# Editing a minibinder against a Shimia FAS1-like dehydratase domain-containing protein

Target sequence: MGIFDRSTKGQITPSIRITLEPGPLAFFTETIGETNPLYRDRDAARAAGHPDVLAPPTYAVVVGTFADQKAKRAGAPDLLDRINGDLRVLLHGTEEYAYHGLMYATDTLEVENEVMHFTDAKGGKLEIAHIATRISHPKRGLLVEASRRLIHRLG

Starting 79-residue binder: MDFLEDGSYFVVEIDFNDPGKMRRRPVELDEEAKELLKSLRREGPEILPRLRIPLDDDRYRLVIFYKKDGKIKVDVFYR

Predicted structure:
Amino acid sequence: MGIFDRSTKGQITPSIRITLEPGPLAFFTETIGETNPLYRDRDAARAAGHPDVLAPPTYAVVVGTFADQKAKRAGAPDLLDRINGDLRVLLHGTEEYAYHGLMYATDTLEVENEVMHFTDAKGGKLEIAHIATRISHPKRGLLVEASRRLIHRLG
Amino acid sequence: MDFLEDGSYFVVEIDFNDPGKMRRRPVELDEEAKELLKSLRREGPEILPRLRIPLDDDRYRLVIFYKKDGKIKVDVFYR
């Protein structure tokens, strides 16, 4: 047994609602150097059949971060607290993102995490929590799914 | 995206206390993140934005996006 609380396998965190506010979204889009009018110009996006400017795919991490911050401000444990994660021993890890639909400015999206399972590696020196993070729209369904690995160094 | 050739990079930093605020700032990346970027440049993948997400007063997530094999991949460093 490592540090993670493996009894949390199969738990899904409460859904947190995040509205994609136009101001922060526009700032992010500009900062990352995105020049495509679909992401920057509401009239261009609407002319192309979209309800508003698109959020860049990478904004999914920002949405997840805002959800974590919102939960913490409300006094709820975030994902790391739930699985007994220890920031002092977390290692570099890779995440993969799958996209099923677009996010737009002014969307109110629902964010949840599922604790999928735990594995061990390197003869028990690494402990891995496998997490799915999902961002969905109440009417358009699942938009983004991240497969995340949180890794503890135990030895 | 504008990268500085001297090893300095701009990141988007999310405000710890105000999630509606983000800022562009130059930061010096740690050695592990620098090695990742060097490897990606040699392989030719498109390097996407980088985020710094404060976790508390002393620690943060450094998030590096890149495109590899037609997929968006993300490396996350805890510092």

The site combines a largely hydrophobic helical surface on the target (Phe27, Phe28, Ile32, Val61, Val62, Phe66) with a strand running from Gly93 to Tyr99. The binder lays its sheet over the helices and pairs its fifth strand with that target strand. All structures and binding effects here are computed, not measured, and could be mistaken.

Each variant edits the parent, meaning the best binder so far.

## Arg24→Leu + Arg61→Tyr

Binder Arg24, in strand 2, rests on target Thr31. Arg61, in strand 4, forms a salt bridge with target Glu95 but also sits near the target's like-charged Arg148. With both edits in place, predicted binding is worse. No reliable pose emerges. Losing the salt bridge may contribute, though the edits can't be separated.

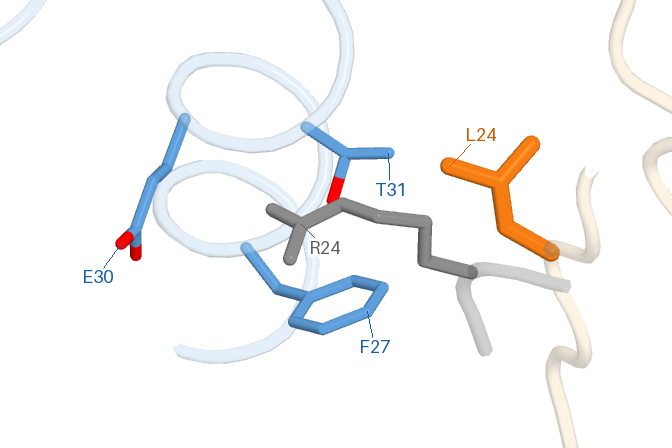
Arg24→Leu overlaid on the parent's pose near target Phe27, Glu30 and Thr31, with the old side chain gray, the new one orange and target residues blue. Dashes in these pictures mark polar contacts in a single prediction; the description keeps to bonds found in a majority of the models.

## Val74→Ala

Val74, in binder strand 5, makes a backbone hydrogen bond with target Glu95 and leans on target Tyr97. The variant is predicted to be greatly improved and becomes the parent. Alanine keeps the hydrogen bond and gives up the Tyr97 contact. A smaller side chain probably lets the paired strands settle more comfortably.

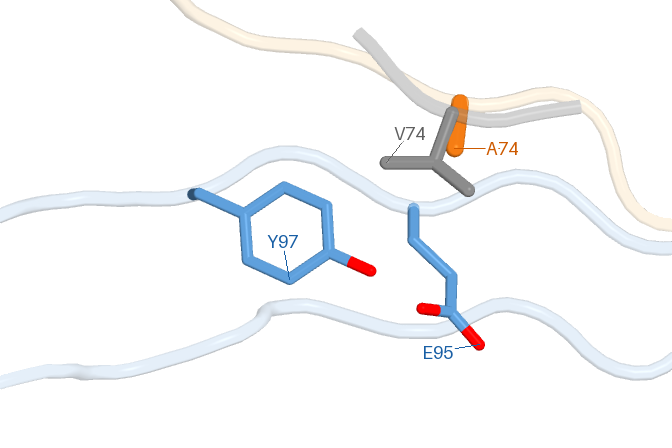
Val74→Ala beside target Glu95 and Tyr97.

## Val12→Ile + Phe16→Lys

Val12, in strand 1, touches target Thr31 and Ile32, while loop residue Phe16 covers target Thr65, Phe66 and Gln69. This is predicted to be a much better binder, and both edits carry forward.

Ile12 reaches target Phe28 and Thr31, whereas Lys16 only grazes Gln69. Binder Ile14 picks up target Val62 and Thr65, and binder Asp15 gains a backbone hydrogen bond to Gln69. Fuller packing at 12 or less bulk at 16 could be responsible.

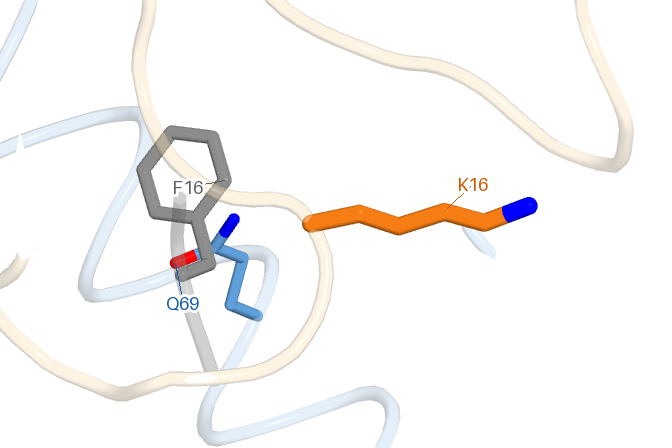
Phe16→Lys near target Gln69, with the old binder overlaid on the new pose.

## Val76→Pro

Val76, in strand 5, hydrogen-bonds through its backbone to target Gly93 and touches target Glu95. Given proline here, expected binding is sharply diminished. The binder has no dependable pose, likely because proline lacks a backbone NH and disrupts strand pairing.

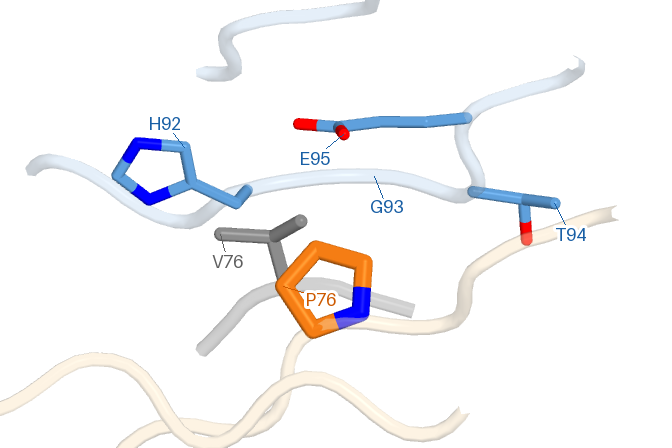
Val76→Pro alongside target His92 through Glu95.

## Phe77→His

Phe77, also in strand 5, lies against target His92. With histidine, the binder is predicted to underperform the parent. The new ring still meets His92, although binder Asp75 stops doing so. The contacts explain little, but a more polar ring may be a poorer partner.

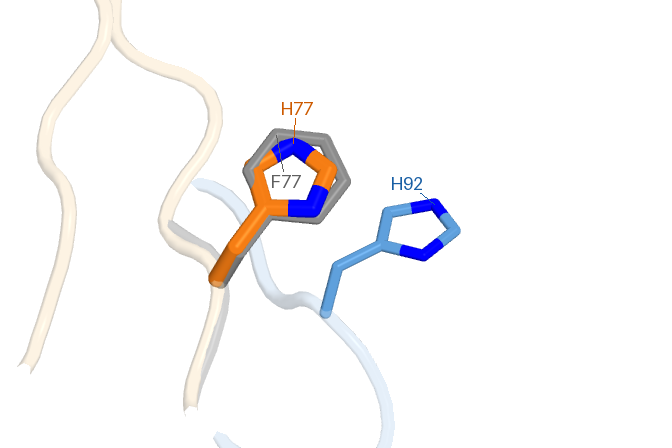
Phe77→His next to target His92.

## Ala74→Gln + Asp75→Ser

Ala74 pairs with the backbone of target Glu95, and Asp75 touches target His92. Predicted affinity turns out lower. Gln74 adds hydrogen bonds and packing with target Glu95 and Tyr97, while Ser75 only brushes target Gly93 and Thr94. Crowding at 74 or the lost His92 contact may outweigh the extra bonds.

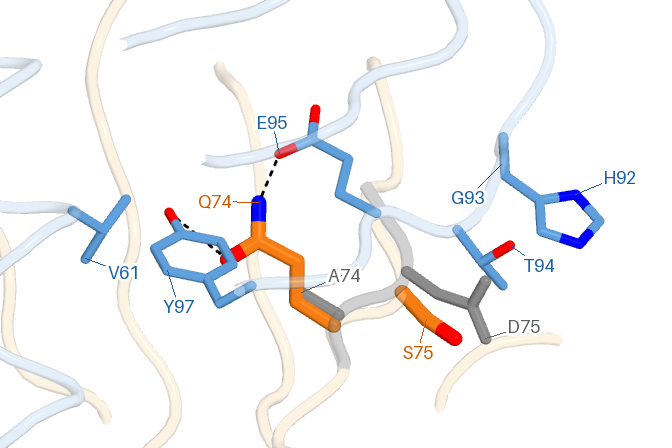
Ala74→Gln + Asp75→Ser along target His92 through Glu95 and Tyr97.

## Met22→Leu + Arg61→Leu

Met22, in strand 2, nestles among target Pro24, Phe27, Phe28 and Val62. Arg61 now has just its proximity to target Arg148. With these edits, the binder is predicted to bind worse.

Leu22 trades Val62 for target Phe66, Leu61 finds no lasting partner, and binder Ile72 loses its backbone bond to target Tyr97. Any relief from charge repulsion seems insufficient, and branched leucine may fit the pocket less well than methionine.

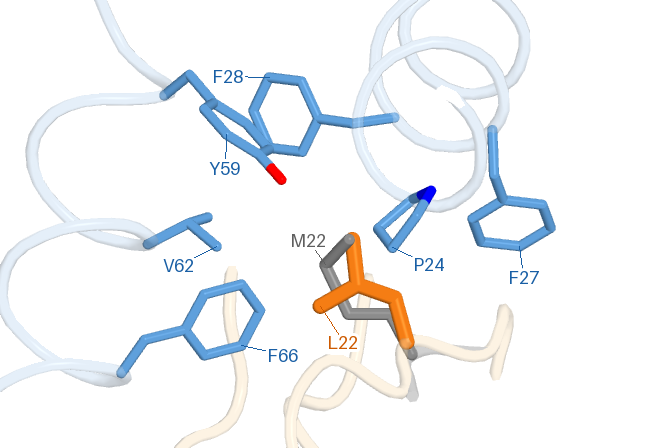
Met22→Leu among target Pro24, Phe27, Phe28, Val62 and Phe66.

## Asp75→Glu

Asp75 sits against target His92. Binding-wise, the variant is modelled as essentially unchanged, so the parent stays. Glutamate keeps that contact and adds a hydrogen bond to target Thr94. An exposed polar bond may gain little over bonding to water.

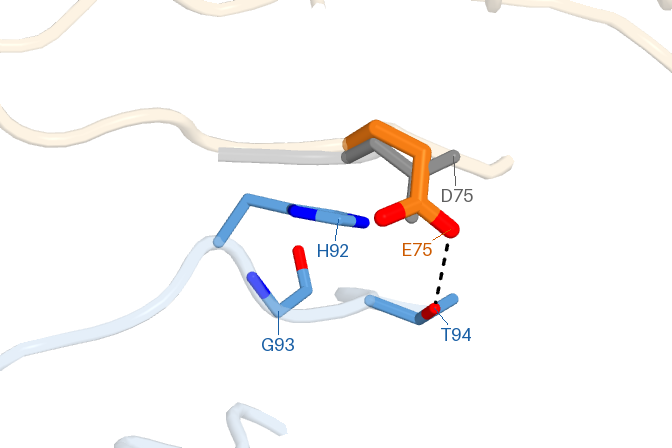
Asp75→Glu beside target His92, Gly93 and Thr94.

## Arg61→Leu + Ala74→Leu

Arg61 lies near target Arg148, and Ala74 pairs with target Glu95. This is expected to be a much worse binder. It yields no trustworthy pose. Since the earlier Leu61 variant still docks, bulk at 74 is the likelier culprit, though it isn't tested alone.

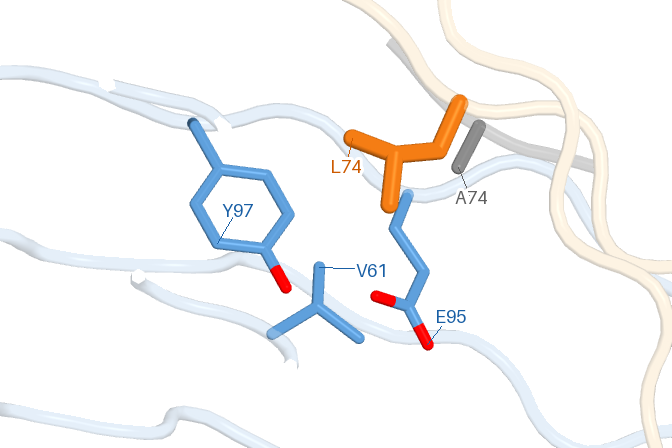
Ala74→Leu near target Val61, Glu95 and Tyr97.

## Asp56→Glu

Binder loop residue Asp56 forms a salt bridge with target Lys72, close to the target's Asp78 and Asp81. Expected binding is about unaltered, and the edit isn't kept. Glu56 makes no persistent contact, so attraction and repulsion may have roughly cancelled in the parent.

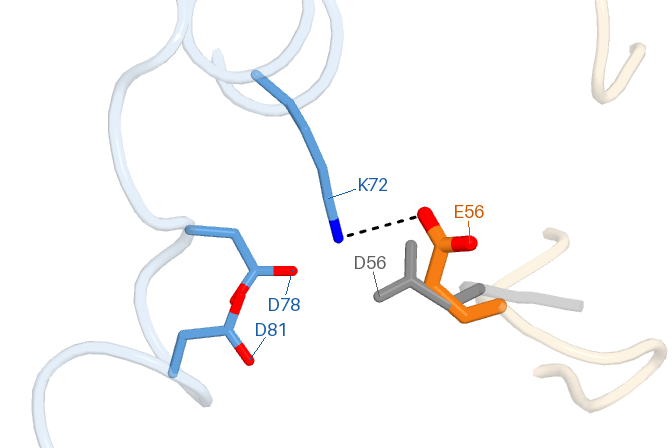
Asp56→Glu near target Lys72, Asp78 and Asp81.

## Glu32→Met + Leu55→Asn

Glu32, in the binder's helix, grazes target His92, and loop residue Leu55 rests on target Leu87. The pair is predicted to fall far behind the parent. Neither new residue holds a contact, the pose shifts, and binder Ile12 and Ile14 lose helical partners. Removing a hydrophobic anchor at 55 is a plausible cause.

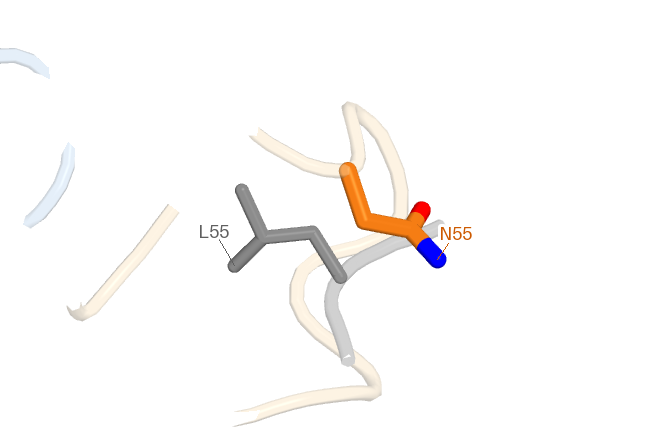
Leu55→Asn, with the old binder overlaid on the new pose.

## Pro49→Val + Phe65→Leu

Pro49, in strand 3, touches target Ile32 and Thr58. Phe65, in strand 4, touches target Thr58, Val61 and Tyr97. Predicted affinity comes out higher, making this the new parent.

Val49 keeps both contacts and adds target Phe28, while Leu65 retains all of phenylalanine's partners. Binder Leu48 also reaches Thr58. Valine generally suits strands better than proline, and leucine may fit more easily, so either could help.

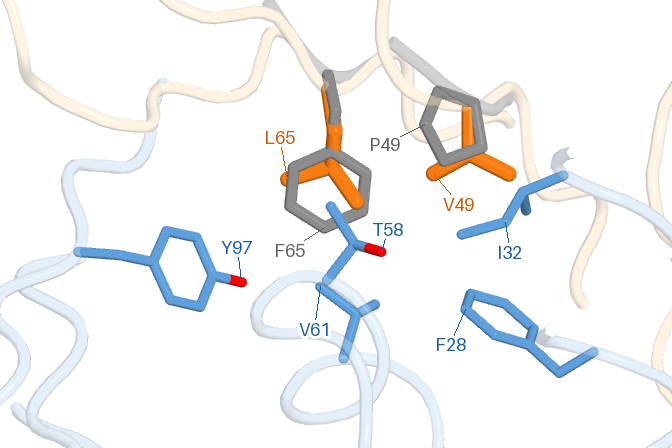
Pro49→Val + Phe65→Leu against target Phe28, Ile32, Thr58, Val61 and Tyr97.

## Lys16→His + Leu51→His

Lys16 skims target Gln69, and Leu51, in strand 3, sits on target Val61. With both histidines, computed binding is far worse. His16 still just skims Gln69, while His51 contacts Val61 and target Phe28. Burying a polar ring in that greasy patch is the likely cost.

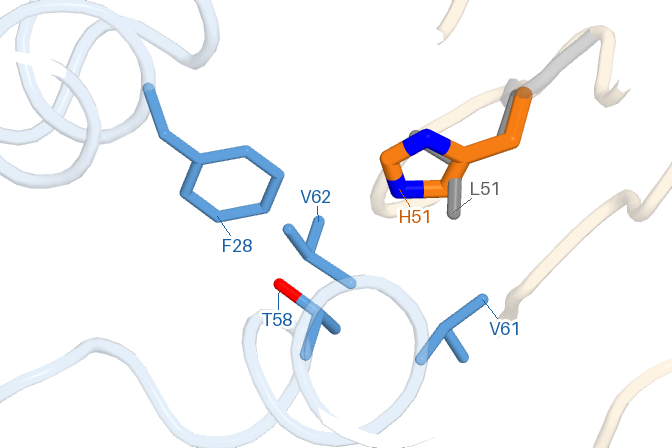
Leu51→His among target Phe28, Thr58, Val61 and Val62.

## Met22→Phe

Met22 contacts target Pro24, Phe27, Phe28 and Val62. Modelled binding is impaired. The ring gains target Tyr59 and Phe66 but loses Phe28, and binder Ile14, Asp15 and Val49 each lose a contact. A rigid ring apparently displaces neighbors that flexible methionine accommodates.

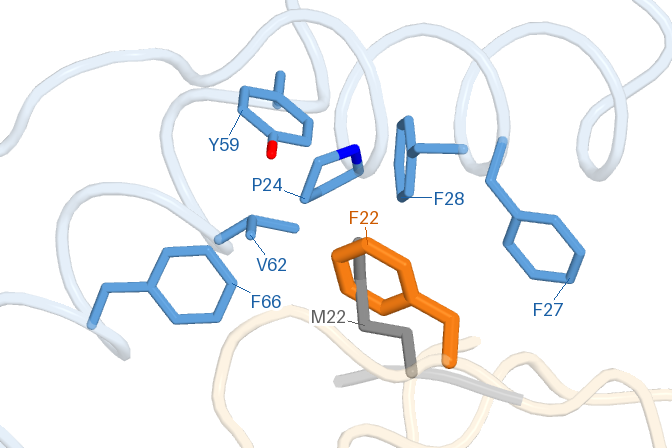
Met22→Phe among target Pro24, Phe27, Phe28, Tyr59, Val62 and Phe66.

## Pro19→Ser + Leu51→Phe

Loop residue Pro19 touches target Arg73, and Leu51 touches target Val61. This is predicted to be a worse binder. Ser19 has no stable contact. Phe51 spreads onto target Phe28 and Val62, while binder Val49 loses Phe28. As with histidine, a ring at 51 may be an awkward fit, but a looser loop could also matter.

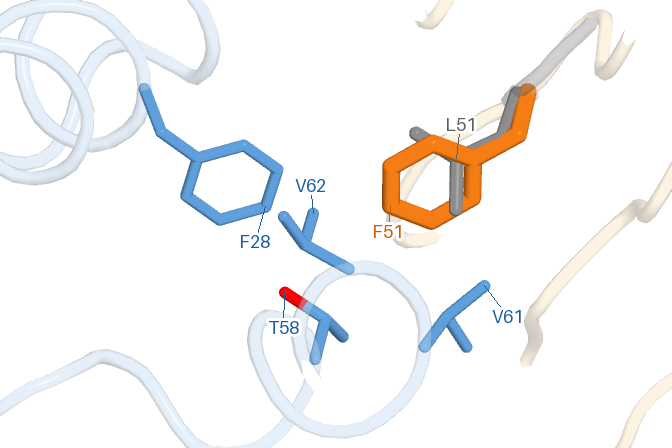
Leu51→Phe among target Phe28, Thr58, Val61 and Val62.

## Ile14→Leu + Ala74→Gln

Ile14, in strand 1, spans target Val62, Thr65 and Phe66, and Ala74 sits against target Glu95. Expected binding is greatly diminished. Leu14 keeps only Thr65. Gln74 again hydrogen-bonds to Glu95 and target Tyr97, but binder Ile72 stops packing against Tyr97. Thinner packing at 14 and crowding at 74 may both contribute.

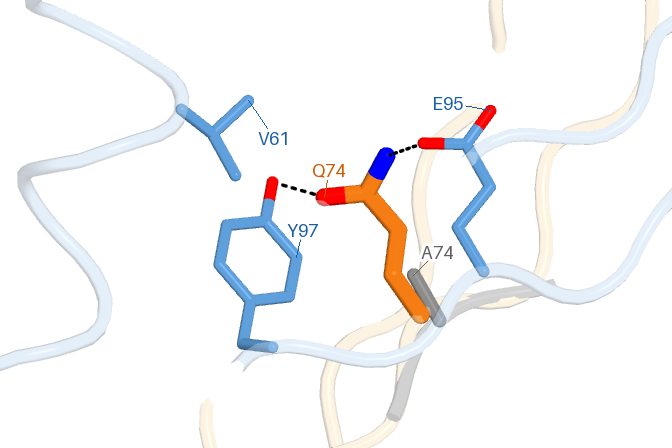
Ala74→Gln near target Val61, Glu95 and Tyr97.

## Ile12→Glu + Lys73→Glu

Ile12 lies on target Phe28 and Thr31, and Lys73, in strand 5, lies against target Glu96. The variant is predicted to trail the parent badly. Glu12 loses Phe28, and Glu73 brings a negative charge beside Glu96. Lost hydrophobic contact and new repulsion probably both count.

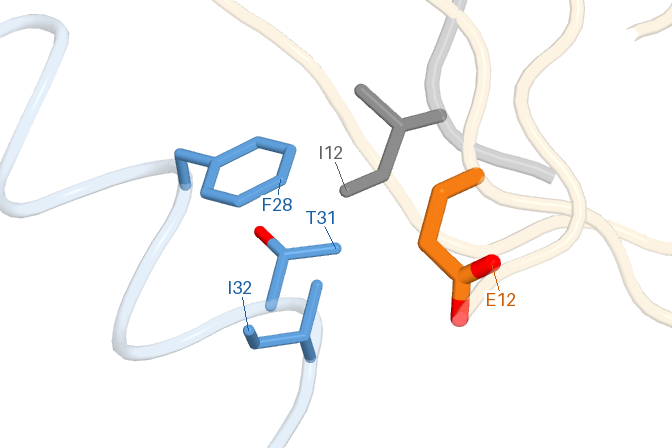
Ile12→Glu near target Phe28, Thr31 and Ile32.

## The resulting design

The best design carries Val12→Ile + Phe16→Lys + Pro49→Val + Phe65→Leu + Val74→Ala. It has a confidently modelled interface and is predicted to bind far better than the start.

Final sequence: MDFLEDGSYFVIEIDKNDPGKMRRRPVELDEEAKELLKSLRREGPEILVRLRIPLDDDRYRLVILYKKDGKIKADVFYR

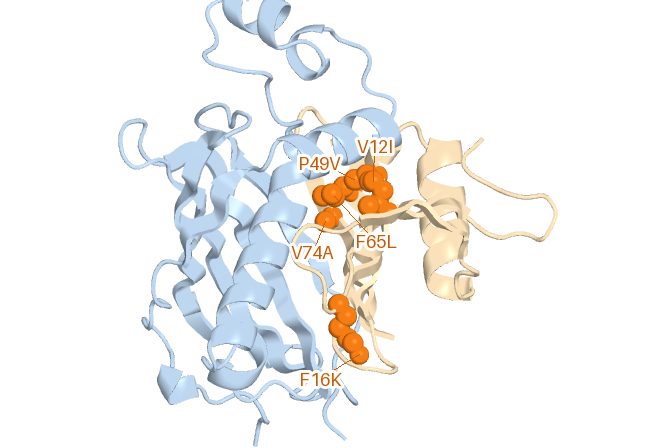
The final complex, with the target pale blue, the binder pale orange and side chains that differ from the start as orange spheres.

## What this target wants

Along the target's strand, the predictions favor intact backbone pairing from binder positions 72, 74 and 76. Keep 74 small and avoid proline at 76. Val74→Ala is the only gain traceable to a single edit, and every variant that enlarges that alanine is predicted to fare worse, even with added hydrogen bonds. Nearby, the predictions favor lysine at 73 facing target Glu96, and phenylalanine at 77 plus either acidic residue at 75 against target His92.

Over the target's helices, they favor medium-sized hydrophobic side chains: Ile12, Ile14, Met22, Val49, Leu51 and Leu65 on the binder, with Leu55 meeting the target's Leu87 loop. Much of that evidence comes from paired edits. Avoid rings at 22 and 51, and polar or charged residues at 12, 51 and 55. Position 16 can do without an aromatic, while no variant replacing binder Arg61 is predicted to help.